Engineer: The target is a minor capsid protein from Lactobacillales.

Target sequence: MDLTERLVESINTIIDLPIKCKIGYLTKAETLCAYPLPGGRTLSEDWAGNKERESQFEIGITTKDQKLADQTLWKIANHIDRLQDTHGLVSRDQGFELETIELTGMPYISDQDIQGYSTYLLTIKIMYLQRSERI

Starting minibinder: SAEEEYQSLRERYERLRELYREFLERQARGEGMMPGLLEWFQVQLARLRKRIEEARKAAEEARKAAA

This is the structural model for those sequences.
Amino acid sequence: MDLTERLVESINTIIDLPIKCKIGYLTKAETLCAYPLPGGRTLSEDWAGNKERESQFEIGITTKDQKLADQTLWKIANHIDRLQDTHGLVSRDQGFELETIELTGMPYISDQDIQGYSTYLLTIKIMYLQRSERI
Amino acid sequence: SAEEEYQSLRERYERLRELYREFLERQARGEGMMPGLLEWFQVQLARLRKRIEEARKAAEEARKAAA
Repeated sequence: MDLTERLVESINTIIDLPIKCKIGYLTKAETLCAYPLPGGRTLSEDWAGNKERESQFEIGITTKDQKLADQTLWKIANHIDRLQDTHGLVSRDQGFELETIELTGMPYISDQDIQGYSTYLLTIKIMYLQRSERI
Repeated sequence: SAEEEYQSLRERYERLRELYREFLERQARGEGMMPGLLEWFQVQLARLRKRIEEARKAAEEARKAAA
């Protein structure tokens, strides 16, 4: 099931995205990351073992440049809104089918580190159908 | 249905408006100025208000057609 890979790949299609997004956790260097948060849940399951799932993701940018963070985050927010309207997040291995994708938490600045890097975080929620692997 | 789309858009609008309020509160506390994101919120809320009005009219026309 390739939800995280498709999300990051989709973010990297944004025109003029200043930093390439990667899967993983934030570092103290200038980075843009996306990763799933713990606590995803199954909302329902059908007779074939297909599950309606809810997962949260965090998208974060670490940078010294607040203007860069602003530009990057609004472009990502706009892209997420477009994915909601178009259902534009599509599995390559038939592992999921997108139902909804929406912003659930707004960017905030965590404490700056001693080198002047600030971390800005954006949270999204993805609801999707997870396909059973067989039958 | 037209009524379900109307309700869905209203819920989406309310969630986005709540996020906007939280964003403004954080900026007021000095958690950084993000004018691009501020503008994005304002544009999206206006866009959703327009879509809601269109969906309201479609739901009303569907009710009239069923009468």

Analyst: Every structure and binding effect here is a computed, presumably plausible estimate, and none is measured.

Engineer: What does proline in place of the binder's Arg51 do?

Analyst: It is predicted to weaken binding. Arg51, in helix 2, forms a salt bridge with target Asp85. The mutant has no reliable pose, but proline removes the charge and probably disturbs the helix.

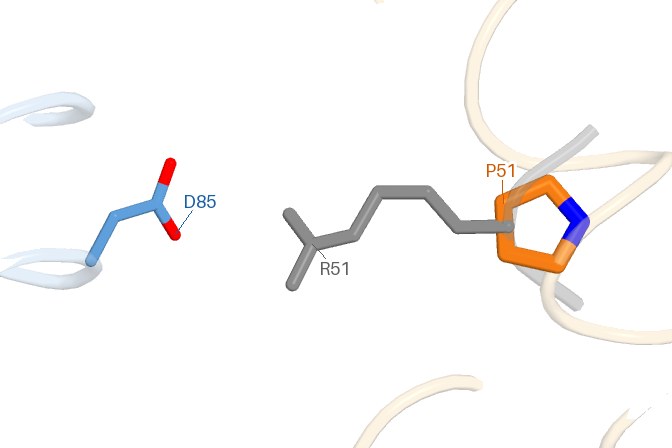
Proline in place of Arg51 near target Asp85, with the old side chain gray, the new one orange and target residues blue. Here and below, any dashes link polar atoms that lie close in one sampled model; the text goes by what most predictions agree on, which may be fewer bonds.

Engineer: What about isoleucine in place of Phe23, lysine in place of Gly32, isoleucine in place of Met33 and asparagine in place of Met34?

Analyst: Predicted binding is greatly reduced. Phe23 originally rests on target Met106, loop residues 32 and 33 lie by target Gln66, and Met34 meets target Ala69, Asp70 and Tyr120. Lost hydrophobic packing may matter, but the new pose is uncertain and no substitution is isolated.

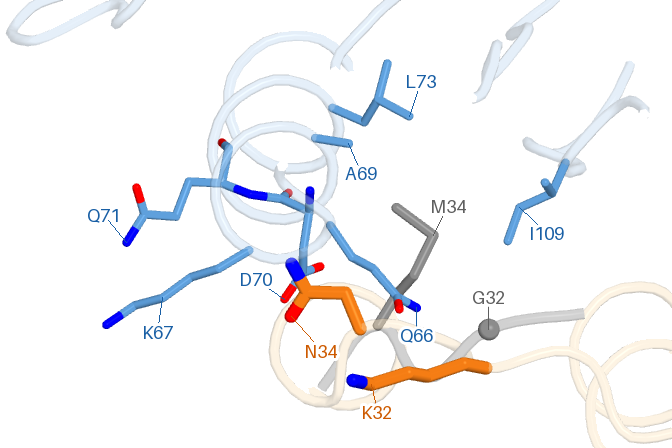
Asparagine in place of Met34 and lysine in place of Gly32, overlaid on the earlier pose near target Gln66, Ala69 and Asp70.

Engineer: And valine in place of Gly36?

Analyst: That is a large predicted loss. Gly36, near the start of helix 2, hydrogen-bonds through its backbone to target Asp70. A branched side chain may crowd this close approach, though no dependable pose confirms it.

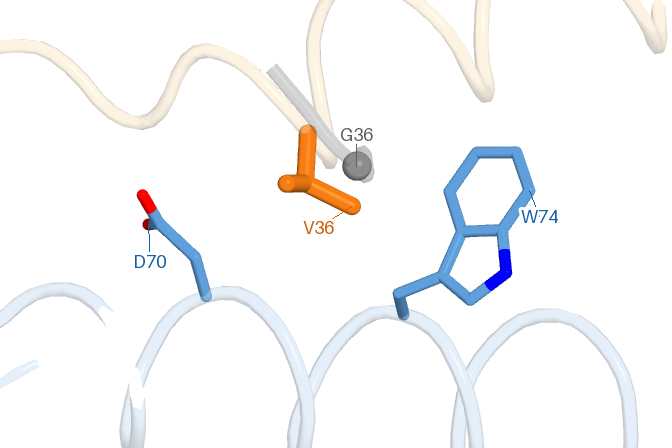
Valine in place of Gly36 near target Asp70 and Trp74.

Engineer: Threonine in place of Leu37?

Analyst: The mutant is predicted to bind far worse. Leu37 bonds to target Asp70 through its backbone and nestles among target Leu73, Trp74, Met106 and Pro107. Threonine's contacts are unresolved, but it is probably too short and polar for that patch.

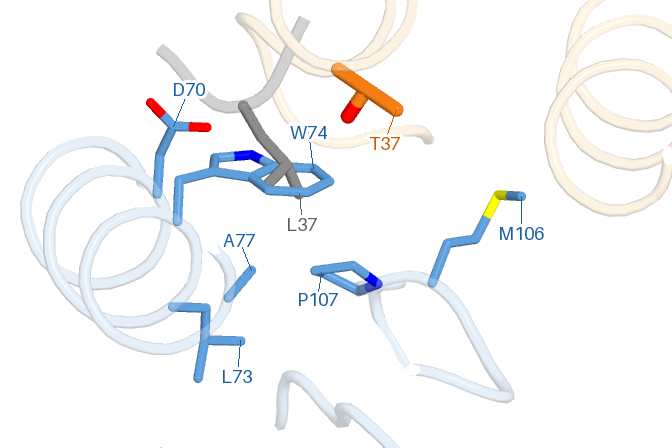
Threonine in place of Leu37 near target Leu73, Trp74, Met106 and Pro107.

Engineer: How does phenylalanine in place of Leu19 fare?

Analyst: It underperforms badly in silico. Leu19, in helix 1, lies against target residues Leu103 to Met106. The mutant cannot be placed confidently; perhaps the ring is too bulky to lie along that strand.

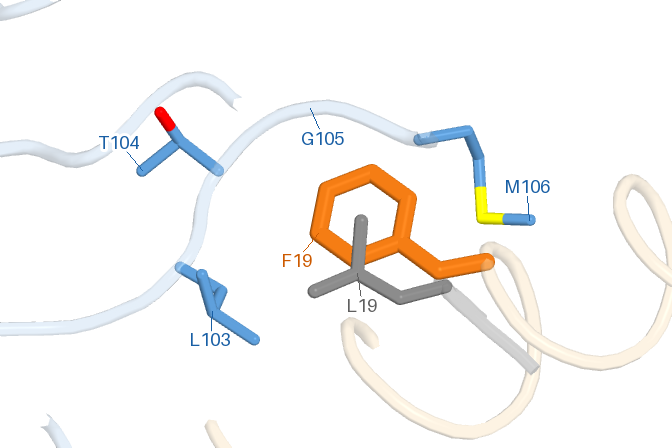
Phenylalanine in place of Leu19 beside target Leu103 to Met106.

Engineer: Take tyrosine in place of Arg15, aspartate in place of Met34, arginine in place of Gly36 and glutamine in place of Arg51.

Analyst: Together they are predicted to weaken binding sharply, leaving no trustworthy pose. The original arginines pair with target Glu102 and Asp85, while Met34 and Gly36 touch target Asp70. Lost salt bridges, repulsion between aspartates and crowding could all contribute.

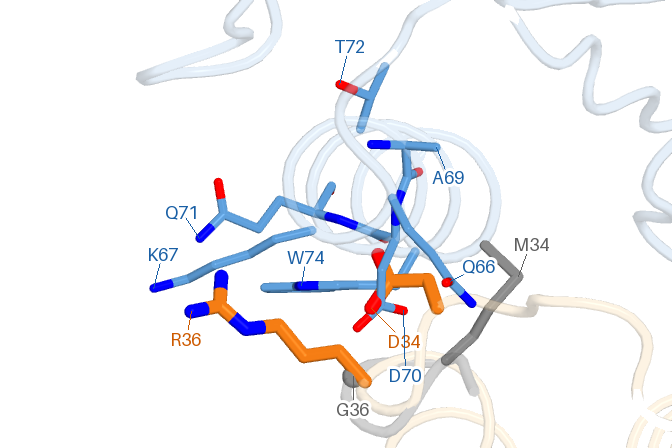
Aspartate in place of Met34 and arginine in place of Gly36, overlaid on the earlier pose near target Asp70 and Trp74.

Engineer: Lysine in place of Arg12?

Analyst: Predicted binding is reduced. From helix 1, Arg12 bridges to target Asp81 and Asp85. Lysine's placement is unclear; it keeps the charge but may engage these acids less well than arginine's broad tip.

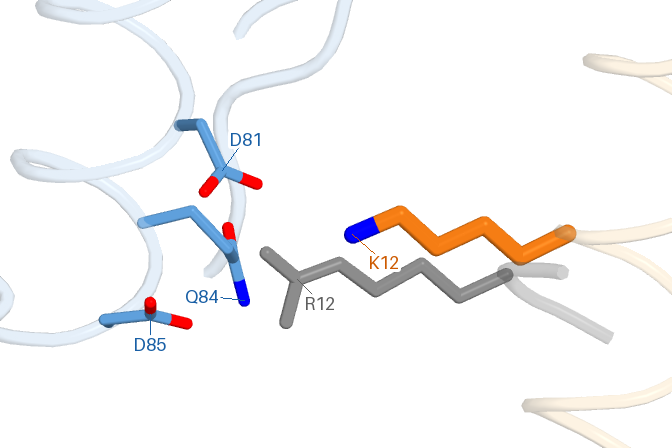
Lysine in place of Arg12 near target Asp81 and Asp85.

Engineer: Tyrosine in place of Pro35?

Analyst: This mutant is predicted to bind worse. Pro35 only grazes target Asp70 and the new pose is unreliable, so contacts explain little. Proline may help shape the start of helix 2.

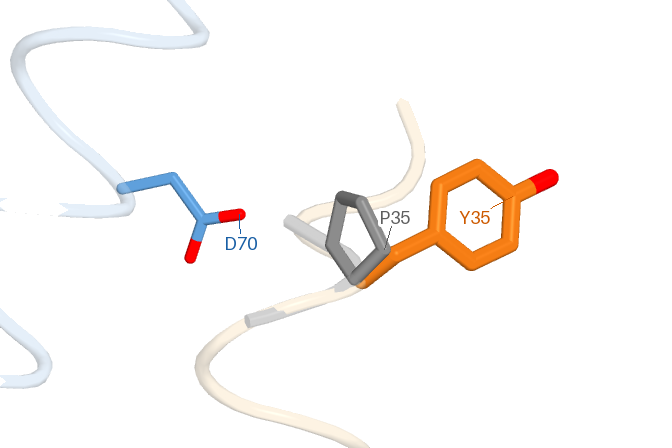
Tyrosine in place of Pro35 near target Asp70.

Engineer: What happens with tyrosine in place of Trp40?

Analyst: It is predicted to strengthen binding and becomes the current lead. Both rings, on helix 2, contact target Ala77, Asn78, Asp81 and Leu103. Tyrosine gives up target Trp74 and shifts the hydrogen bond from Asn78 to Asp81, while binder Gln44 picks up Asn78. That network may outweigh binder Arg12 and Met34 losing target Asp81 and Ala69, respectively.

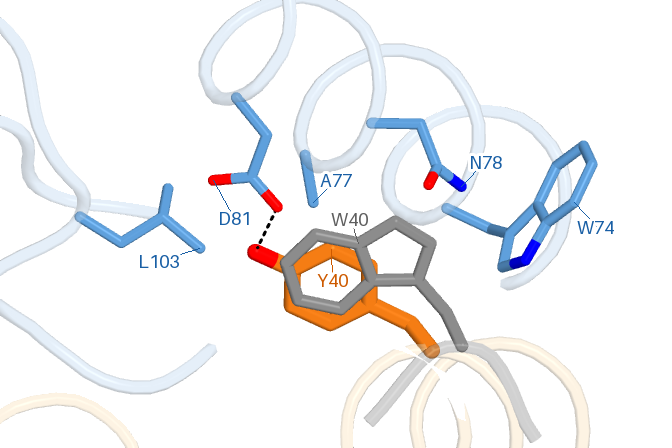
Tyrosine in place of Trp40 near target Trp74, Asn78 and Asp81.

Engineer: Consider glutamine in place of Leu19, arginine in place of Tyr20, tryptophan in place of Glu22 and phenylalanine in place of Met33.

Analyst: The predicted loss is large, with no credible pose. In the current lead, Leu19 covers the target strand, Glu22 touches target Met106, Met33's backbone bonds to target Gln66, and Tyr20 has no stable contact. Disturbed helix 1 packing is plausible, but individual effects cannot be separated.

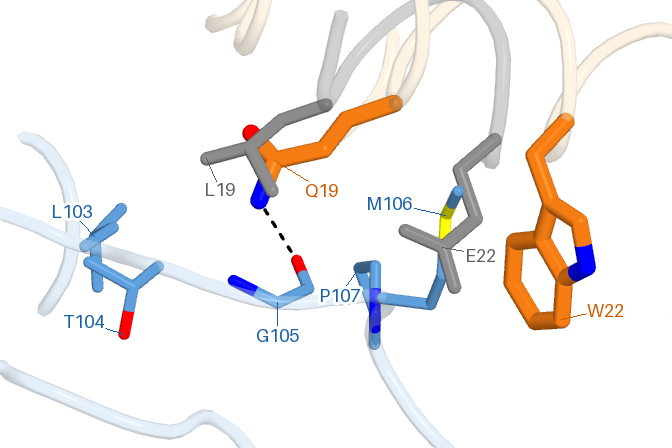
Glutamine in place of Leu19 and tryptophan in place of Glu22 beside target Leu103 to Pro107.

Engineer: Valine in place of Phe23?

Analyst: Predicted binding is much reduced. Valine still touches target Met106, and binder Tyr40 and Arg47 even gain contacts with target Trp74 and Asp85, respectively. The contacts don't explain the drop; perhaps valine buries less surface than the ring.

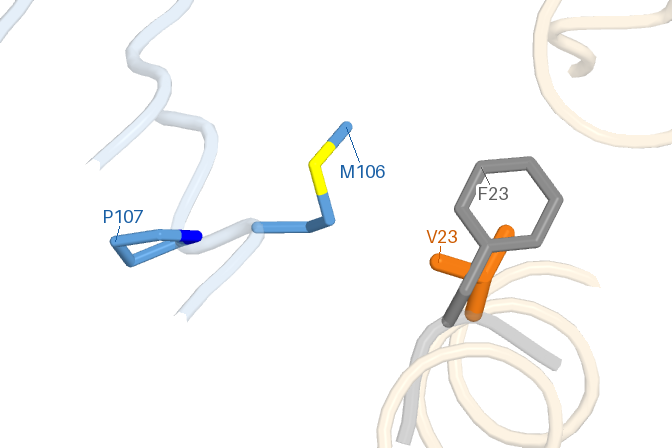
Valine in place of Phe23 near target Met106 and Pro107.

Engineer: Arginine in place of Gln44?

Analyst: Predicted binding is essentially unchanged, so Gln44 stays. Arginine trades a hydrogen bond with target Asn78 for salt bridges with target Asp81 and Asp85, while binder Arg15 loses packing against target Glu102. These changes may cancel.

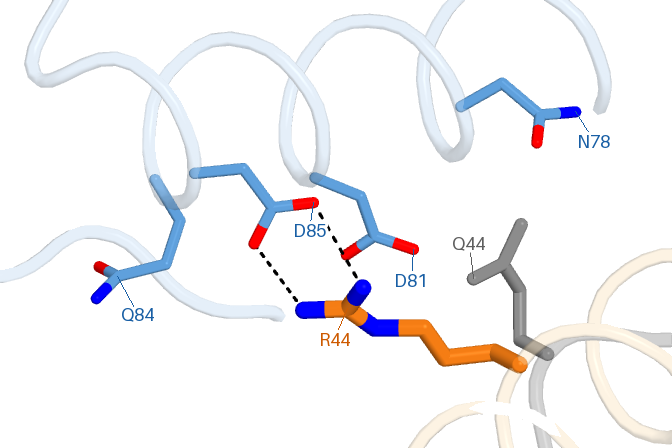
Arginine in place of Gln44 near target Asn78, Asp81 and Asp85.

Engineer: How about leucine in place of Glu22, isoleucine in place of Arg26, glutamine in place of Met33 and lysine in place of Tyr40?

Analyst: That mutant underperforms heavily in silico and has no settled pose. Glu22 and Arg26 normally cover target Met106, Met33 meets target Gln66, and Tyr40 lies against the target helix. Losing the ring could hurt, though the other substitutions may too.

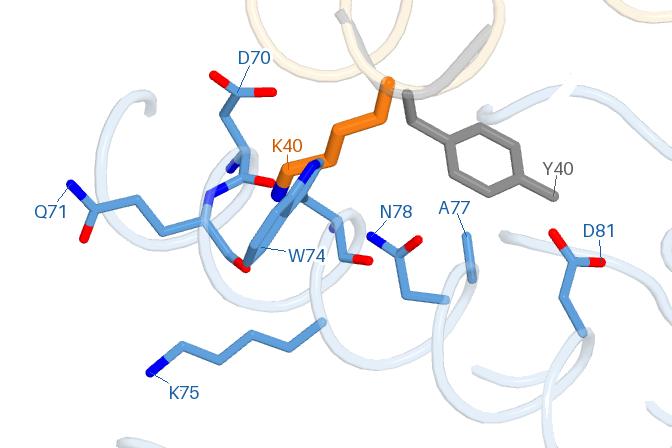
Lysine in place of Tyr40, overlaid on the earlier pose near target Ala77, Asn78 and Asp81.

Engineer: Lysine in place of Arg26?

Analyst: It is predicted to bind about as well, and Arg26 remains. Arginine, on helix 1, leans on target Met106 and Tyr108, whereas lysine only brushes target Met106 and Pro107. That packing seems to contribute little.

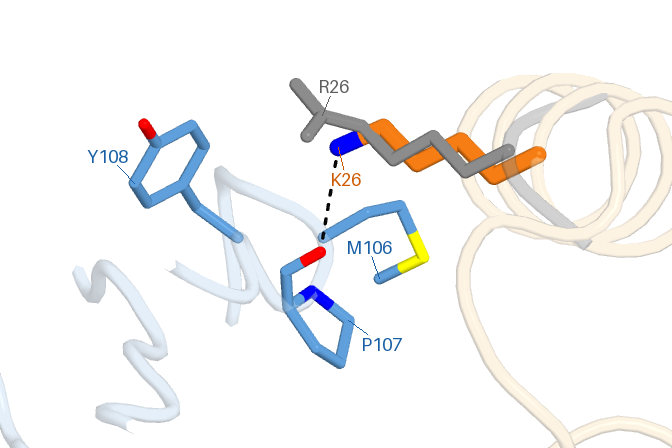
Lysine in place of Arg26 near target Met106, Pro107 and Tyr108.

Engineer: And alanine in place of Gly36?

Analyst: It gives a predicted gain and joins Tyr40 in the current lead. The backbone bond to target Asp70 persists, and the added methyl rests against target Asp70 and Trp74. There appears to be room for a methyl, but not for valine's branches.

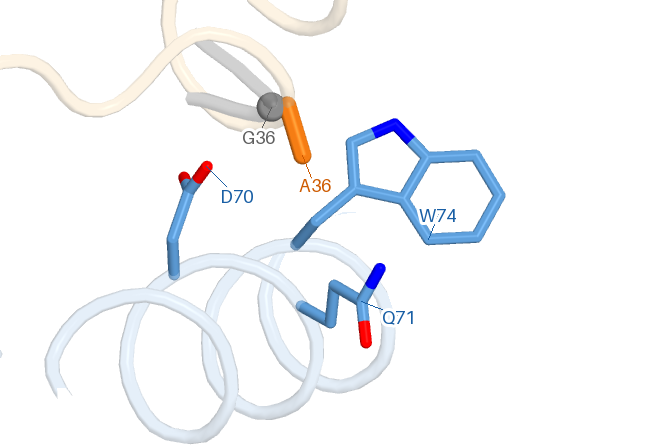
Alanine in place of Gly36 near target Asp70 and Trp74.

Engineer: What of proline in place of Ala2, asparagine in place of Met33, methionine in place of Leu37 and asparagine in place of Val43?

Analyst: This mutant outperforms the current lead in silico, and all four substitutions are kept. Binder positions 2 and 43 have no stable target contact before or after. Asn33 retains the backbone bond to target Gln66, and Met37 keeps leucine's partners, target Asp70, Leu73, Trp74 and Pro107. Binder Met34 now reaches target Pro107 and Ile109, and binder Gln44 rests against target Asp81. The interface may settle more snugly, but no single substitution can take the credit.

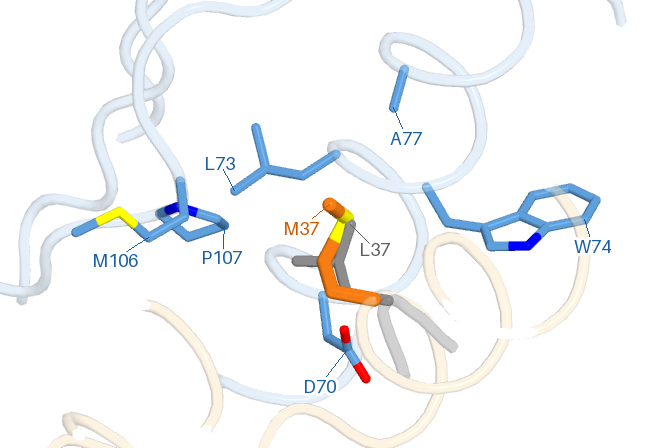
Methionine in place of Leu37 near target Leu73, Trp74 and Pro107.

Engineer: Take phenylalanine in place of Leu19, proline in place of Met34, arginine in place of Ala36 and tryptophan in place of Tyr40.

Analyst: They are predicted to weaken binding greatly, and the new contacts are uncertain. Phe19 may crowd the target strand, Pro34 may lose target Pro107 and Ile109, Arg36 probably overfills alanine's space, and Trp40 lacks the hydroxyl that suits target Asp81. Their separate shares are unknown.

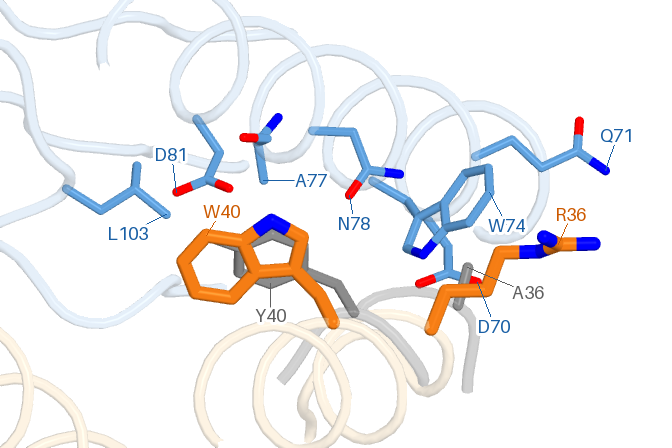
Tryptophan in place of Tyr40 and arginine in place of Ala36 near target Asp70, Trp74 and Asp81.

Engineer: Which design comes out best overall?

Analyst: The one carrying Pro2, Asn33, Ala36, Met37, Tyr40 and Asn43. It is predicted to bind far better than the start, with a confidently modelled interface.

Its sequence: SPEEEYQSLRERYERLRELYREFLERQARGEGNMPAMLEYFQNQLARLRKRIEEARKAAEEARKAAA

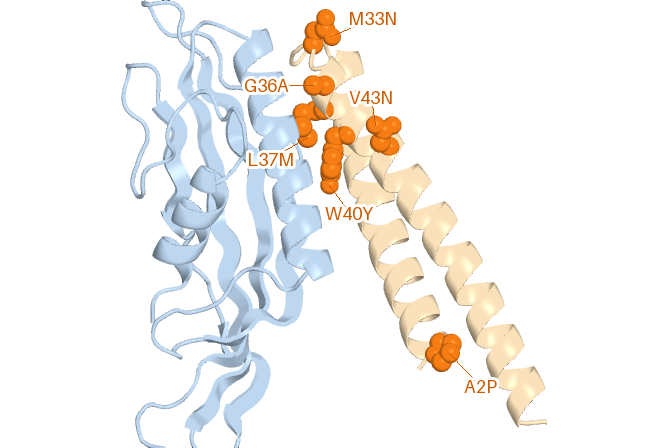
The final complex, with the target pale blue, the binder pale orange and changed side chains as orange spheres.

Engineer: So what does this target want from a binder?

Analyst: The predictions favor a closely fitted hydrophobic core. On binder helix 1, that means leucine at 19 along the target strand and phenylalanine at 23 over target Met106 and Pro107. On helix 2, it means alanine at 36, methionine or leucine at 37 against target Leu73 and Trp74, and tyrosine at 40 bonding to target Asp81. Binder Met34 adds loop packing, and nearby backbone bonds hold target Gln66 and Asp70. Around the core, binder Arg12, Arg47 and Arg51 pair with target Asp85, and binder Arg15 with target Glu102, though another arginine at 44 brings no predicted gain.

In the binder, the predictions argue against phenylalanine at 19, a small side chain at 23, bulk beyond alanine at 36 and a short polar residue at 37. They also disfavor lysine at 12, tyrosine at 35 and proline at 51.